# Designing a minibinder against a bacterial Aha1-like domain

The target was a bacterial protein containing an Activator of Hsp90 ATPase homologue 1/2-like C-terminal domain: MTTIHHQVPIHAPVENVYEAISTAQGIGTWWDKQIAVKTDLGLVLVHNPGPEHGAVKMRVVERVPNTRVEWECISQHPRSSPASAWTGTRFMFDLTEADGNLERGRDTILDFRQTGYDEKSEFFESNRAAWGEVLGNLKRVVESNRSQGSAK

The starting design was a helical minibinder of 68 residues: SRLAEFEEKMRAYAAEFDAISDEASDDEQEAFLRRVFEELRPEYGEYFGDDFEYFVEAFAYFVYQASQ

Predicted complex (target, then binder):
Amino acid sequence: MTTIHHQVPIHAPVENVYEAISTAQGIGTWWDKQIAVKTDLGLVLVHNPGPEHGAVKMRVVERVPNTRVEWECISQHPRSSPASAWTGTRFMFDLTEADGNLERGRDTILDFRQTGYDEKSEFFESNRAAWGEVLGNLKRVVESNRSQGSAK
Amino acid sequence: SRLAEFEEKMRAYAAEFDAISDEASDDEQEAFLRRVFEELRPEYGEYFGDDFEYFVEAFAYFVYQASQ
């Protein structure tokens, strides 16, 4: 088993990054539209990446304000789907406050990890690369909102 | 057919969900989905087993369609 890791410097306050990763509304601005459902297992985020994959379900394991979000994939998928390699893996978003260019405490370092991934999966490299692109969208969206919001 | 009618209603609600999802809070989105669930359950509940969680799984497919 292995860990997919991306470290992403984001020119935005930690609060803004946390808002983008901690709610279904926030996640939908940079990734697939999420549906948040309160269940007996706690909060579950549901999305469908396409008919050949089926619904993906992420149990929200932990939310520590401005610090950490953790999910566990609890859905099952066809072996031919890349999502089949997600079942049982954990997704960790760790946020650290960082100094900005000339304004201290205005930037965030995001450490993203997906743990428990089978490194022998044929989907490993494409999944790692896809997360890099998706986190690039997160960076772009949050940095864009900072520019718009800071003018107010 | 009843299946076609159900799917047409699901597509219409998914388009409405997609239109509000950028602004609506998570609580507002859940309230929307629970209203749709209760509206459809009496006539179409056999397609999602009268189970809100299973309804959400079915609905997510139509949200995917709306975003294509």

Let's begin with the site. Binder helix 3 lay across the target's strand residues I35, V37, V46, H47 and K57 and reached its N48–P51 loop. Helix 2 met the target's T23–Q25 stretch and K38, while the end of helix 1 and the following loop faced the target's K33.

Every structure and binding effect here was computed rather than measured. Each candidate was made from the best design so far, the incumbent, and its edits, always in the binder, carried forward only if it did better.

## Helix 3 and the target's N48–P51 loop

We start with E38→D + Y64→E, which was predicted to be a far worse binder than the incumbent. Binder E38, in helix 2, had no steady target contact, whereas Y64 had rested against the target's N48–P51 loop. Losing that aromatic surface may have mattered, but the candidate had no reliable pose, and either edit could have contributed.

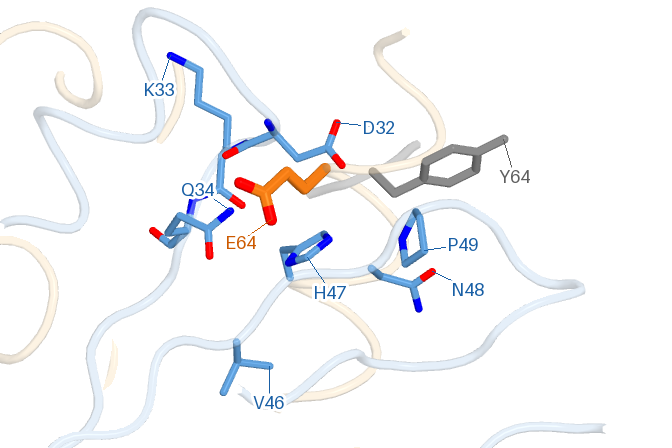
Y64→E laid onto the earlier pose near target D32, K33, N48 and P49, with the old side chain gray, the new one orange and target residues blue. These views use one predicted model apiece and draw its polar contacts as dashes; the text goes by what most predictions agree on, which may be fewer bonds.

Next came A60→P + Y61→F, modelled to bind far more weakly than the incumbent. Binder A60 had sat against target H47, and Y61 against target P51. No trustworthy complex emerged. Phenylalanine removes only a hydroxyl, whereas proline breaks a helix's backbone hydrogen bonding, making it the likelier suspect.

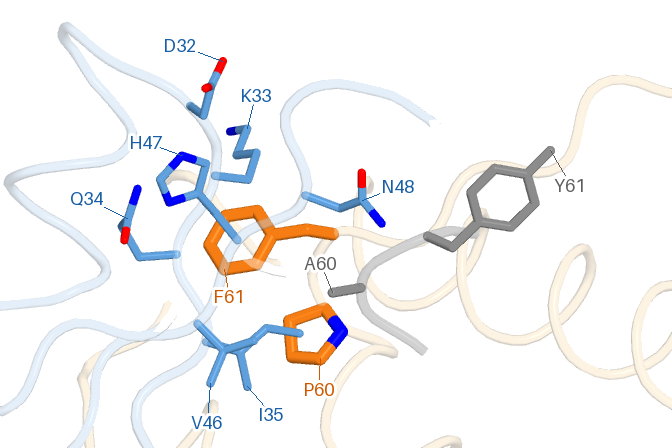
A60→P + Y61→F laid onto the earlier pose near target I35, V46, H47 and N48.

## Helix 2 and its neighbours

For D26→L + F59→G, computed binding was far weaker than the incumbent's, with no dependable pose. Binder D26 had nestled against target T23, A24 and A36, hydrogen-bonding to the backbone of A24 and Q25. A leucine side chain cannot make those bonds. Binder F59 had only grazed target I35, but glycine there might also have loosened helix 3.

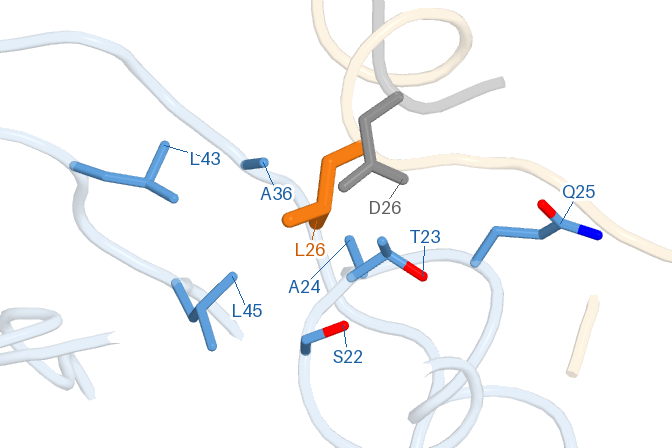
D26→L laid onto the earlier pose among target T23, A24, Q25 and A36.

The F17→L + R34→K candidate was a far worse predicted binder than the incumbent. Binder F17, in helix 1, had leaned on target I35, and R34, in helix 2, had brushed target K38. Both edits look conservative, yet the model could not place the binder with confidence. Perhaps leucine covered I35 less well than the ring had.

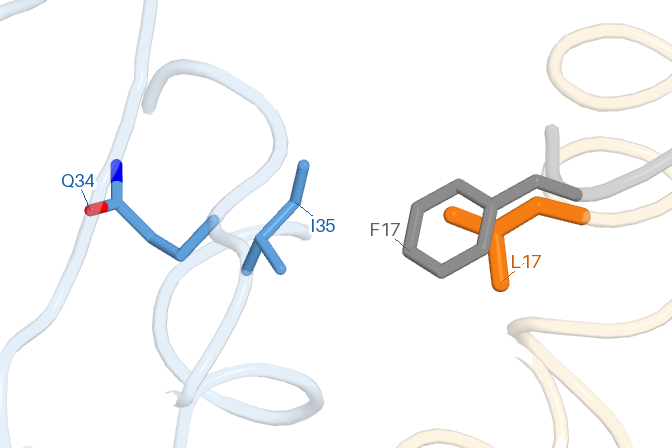
F17→L laid onto the earlier pose beside target Q34 and I35.

With S25→N + D26→H, the binder was expected to hold far more weakly than the incumbent, and its position was unresolved. Binder S25, in the loop, had hardly met target Q25. Histidine can hydrogen-bond, but it is bulkier than aspartate and lacks its negative charge, so it may have fitted poorly against the target's backbone.

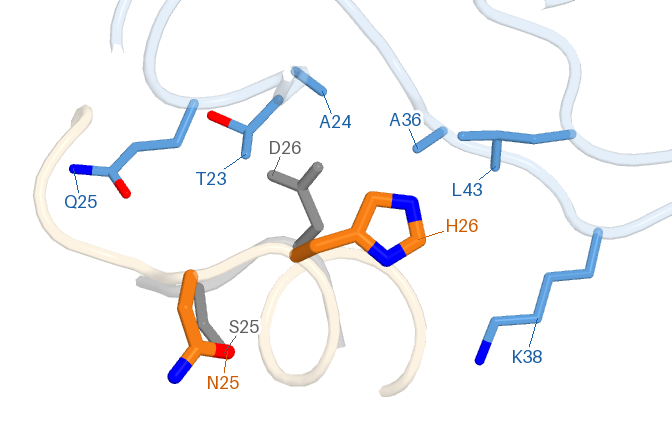
S25→N + D26→H laid onto the earlier pose near target T23, A24, Q25 and A36.

The binding computed for R34→W + A60→Y fell far below the incumbent's. Binder R34 had been marginal to the interface, while little A60 had lain directly against target H47. A tyrosine there might simply have had no room, although without a credible pose we could not separate its effect from the tryptophan's.

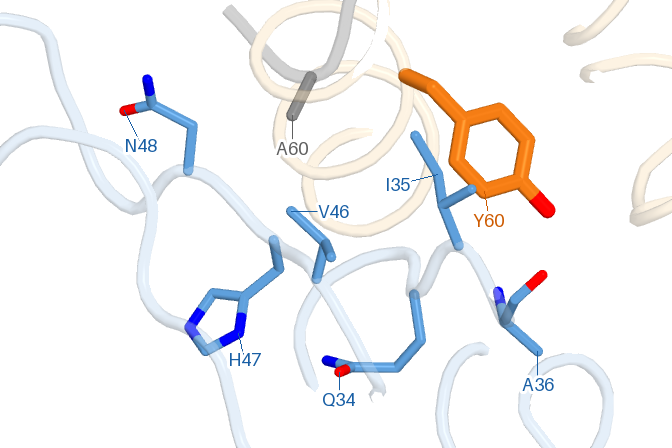
A60→Y laid onto the earlier pose near target I35, V46, H47 and N48.

Then A24→V + E30→D gave a far worse binder than the incumbent in the prediction, again without a settled pose. Binder A24 had just skimmed target Q25, and E30 had skimmed target A36 and K38. Such faint contacts did not explain so large a loss.

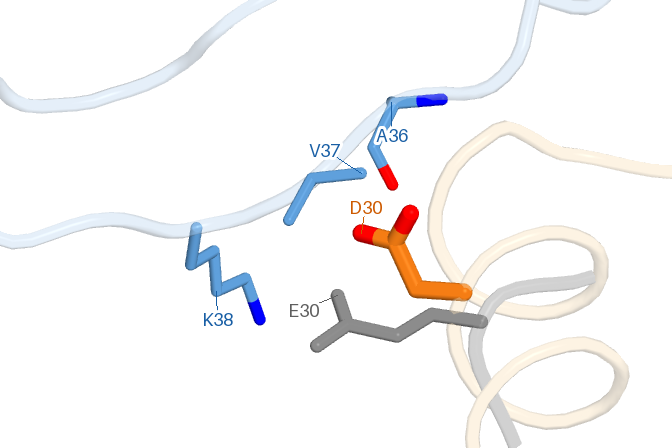
E30→D laid onto the earlier pose beside target A36, V37 and K38.

## Around the target's K33 and V37

Now take S21→V + F52→I, predicted to bind more weakly than the incumbent. Binder S21 had hydrogen-bonded to target K33, while valine, with no hydroxyl, only brushed K33 and Q25. In helix 3, isoleucine failed to keep F52's contact with target V37.

Elsewhere, binder D22 lost its bond to target Q25, and D26 lost its hold on target T23 and A24. Binder E30, E57 and Y61 gained contacts with target K38, N48 and P49 respectively, apparently not enough to compensate.

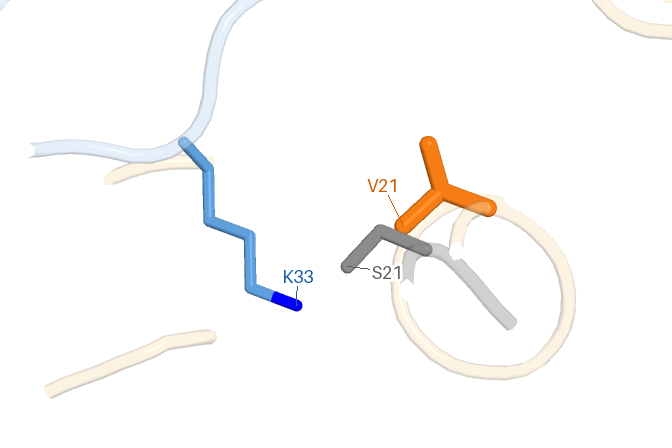
S21→V beside target K33.

For S21→V + D27→N, modelled binding was far weaker than the incumbent's, and no convincing pose remained. Valine again removed the hydroxyl that had bonded to target K33, and neutral asparagine could not reproduce binder D27's salt bridge with target K38. Giving up both lysine contacts together may have been too costly.

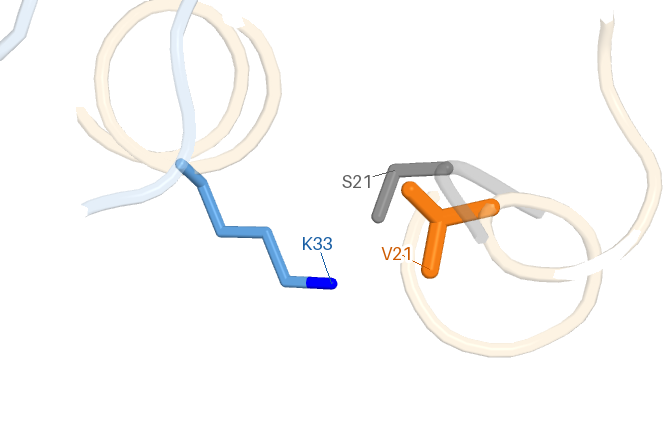
S21→V laid onto the earlier pose beside target K33.

The D22→R + E53→L candidate was predicted to be a better binder than the incumbent, and took its place. In the binder's loop, arginine gave up D22's salt bridge with target K33 but kept the backbone hydrogen bond to Q25. In helix 3, E53 had touched target T39, whereas leucine settled against target V37 and K57. Valine and the hydrocarbon stem of lysine suit a nonpolar partner, a plausible source of the gain, though neither edit was tested alone.

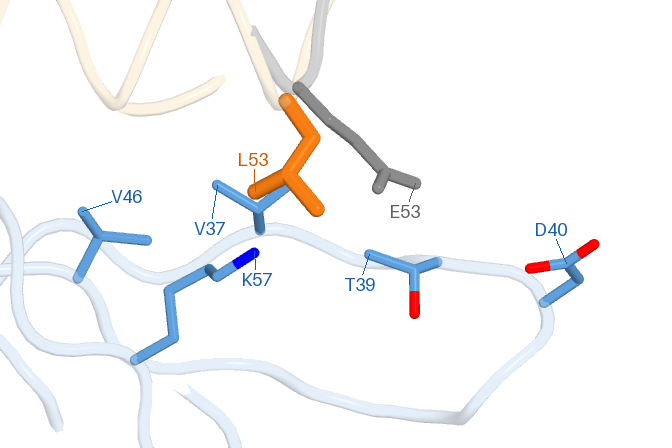
E53→L among target V37, T39, V46 and K57.

## The two ends of the interface

With R22 and L53 now in place, Y64→E + S67→A was computed to bind more weakly than the incumbent. Binder E64 left the N48–P51 loop that tyrosine had covered and hydrogen-bonded to the backbone of target K33, lying against the like-charged D32. Binder A67 grazed target K33, where serine had made no steady contact, and Y61 lost target P51. The reduced loop coverage may have counted against it.

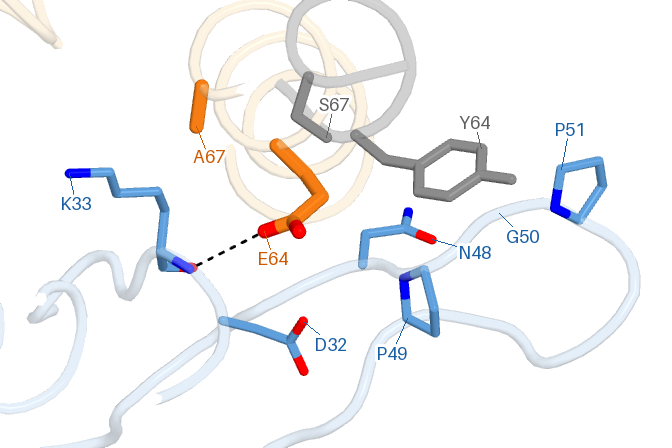
Y64→E + S67→A near target D32, K33 and the N48–P51 loop.

Predicted binding for D26→W + E57→I was far below the incumbent's, with no reliable placement. Tryptophan removed the small carboxylate that had engaged the backbone of target A24 and Q25. Isoleucine removed the charge with which binder E57, lying against target A55, had paired with target K57. Either loss could have been serious.

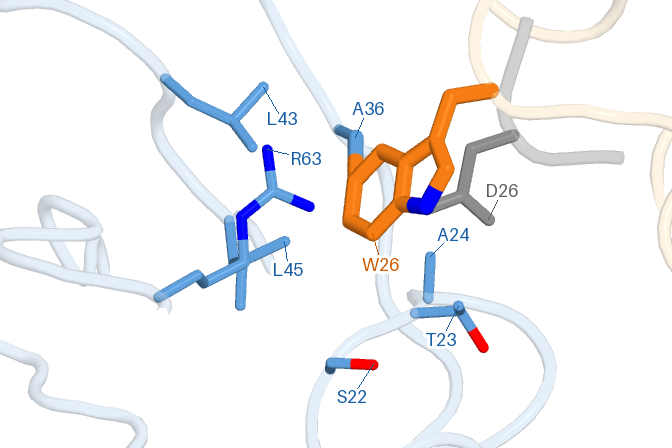
D26→W among target T23, A24 and A36.

Next, L33→A + Y64→E came out as a better predicted binder than the incumbent and replaced it. Binder L33, in helix 2, had rested on target I35; alanine made no steady contact. E64 again left the loop for target D32, despite their matching charges.

Notice what happened nearby. Binder F59 now packed against target I35, and E30 gained contact with target V37 and a salt bridge to K38. Perhaps the smaller side chain at 33 let the helices settle differently. Y64→E had also appeared in candidates that lost ground, which pointed toward L33→A or the combination, without isolating either.

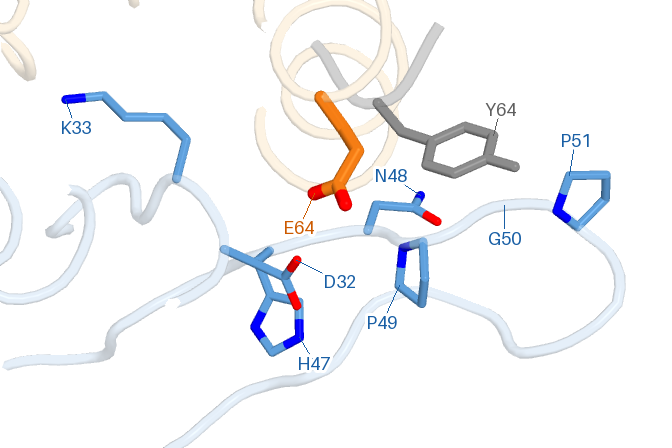
Y64→E near target D32, K33 and the N48–P51 loop.

## From Q25 along the target's strands

On this incumbent, which carried R22, A33, L53 and E64, D18→N + A24→M was modelled to bind about equally well and was not kept. Binder N18 reached target K33, where aspartate had no steady contact. M24 made a backbone hydrogen bond to target Q25, which alanine had only skimmed, and binder S21 gained one too. These extra contacts brought no clear predicted benefit.

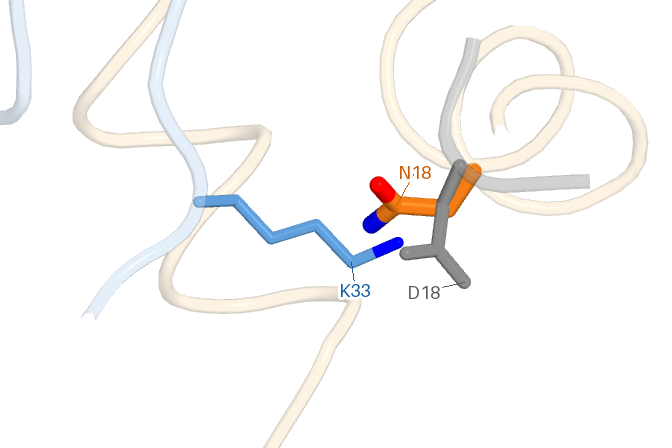
D18→N beside target K33.

For D27→Y + F59→M, expected binding was far weaker than the incumbent's. Methionine kept binder F59's contact with target I35, but tyrosine lost D27's salt bridge to target K38 and found no steady partner. Binder E30's bridge to K38 vanished too, as did L53's contact with target V37 and Y61's with P51. Leaving K38 unpaired was a plausible cause.

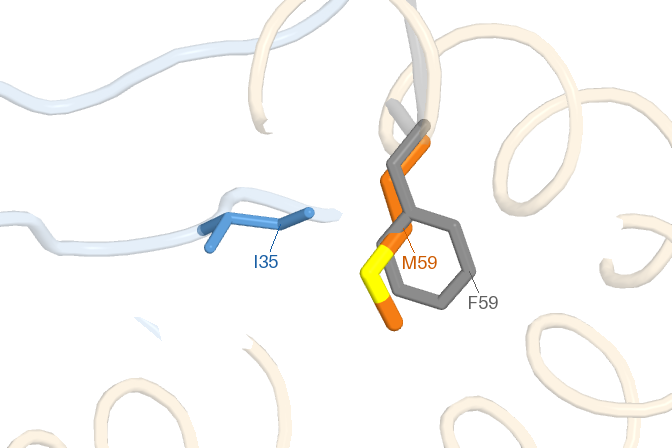
F59→M beside target I35.

The L53→Y + E57→T candidate was a worse predicted binder than the incumbent. Binder Y53 kept target V37, traded K57 for T39 and hydrogen-bonded to the backbone of K38. T57 retained glutamate's contact with target A55 and backbone bond to N48, but lost K57 and its salt bridge.

Binder E64 gained target N48 and P49, while D26 lost its packing on target A24 and its bond to Q25, and E30 lost its bridge to K38. The new contacts apparently could not offset these losses.

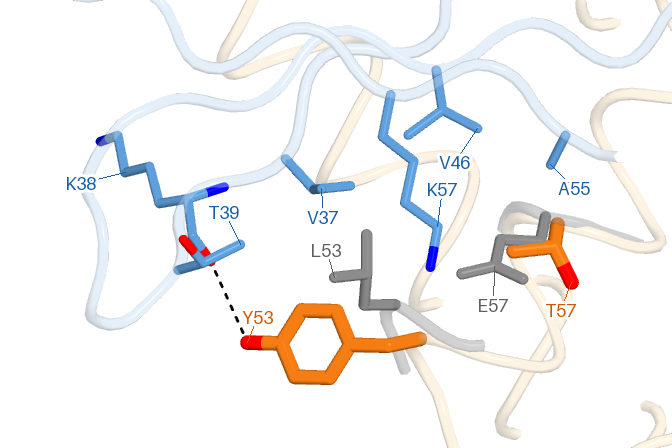
L53→Y + E57→T among target V37, K38, T39, A55 and K57.

## What this target wants

The best design overall carried D22→R + L33→A + E53→L + Y64→E. It was predicted to bind far better than the start, with a confidently modelled interface.

Its sequence was: SRLAEFEEKMRAYAAEFDAISREASDDEQEAFARRVFEELRPEYGEYFGDDFLYFVEAFAYFVEQASQ

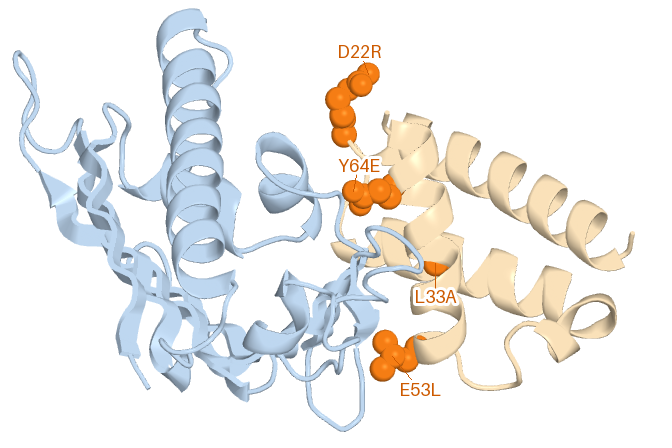
The final complex, with the target pale blue, the binder pale orange and side chains that differ from the start as orange spheres.

So what did the predictions favor? At the centre, they favored nonpolar side chains: binder F17, V56 and F59 on target I35, and F52, L53 and V56 on target V37. Small A60 lay against target H47, and aromatic Y61 covered the loop at N48, G50 and P51.

Around that centre, they favored acids. Binder D26 hydrogen-bonded to the backbone of target A24 and Q25, D27 and E30 paired with target K38, and E57 paired with target K57. Alanine at binder 33 was favored in the one pairing tried. Binder 64 depended on context, and its charge clash with target D32 was not a feature to copy for its own sake.

The predictions argued against replacing binder D26 with something bulkier, removing the charge at 27 or 57, putting valine at 21, or putting proline or a large ring at 60. Because edits always came in pairs, each of those warnings remains an inference.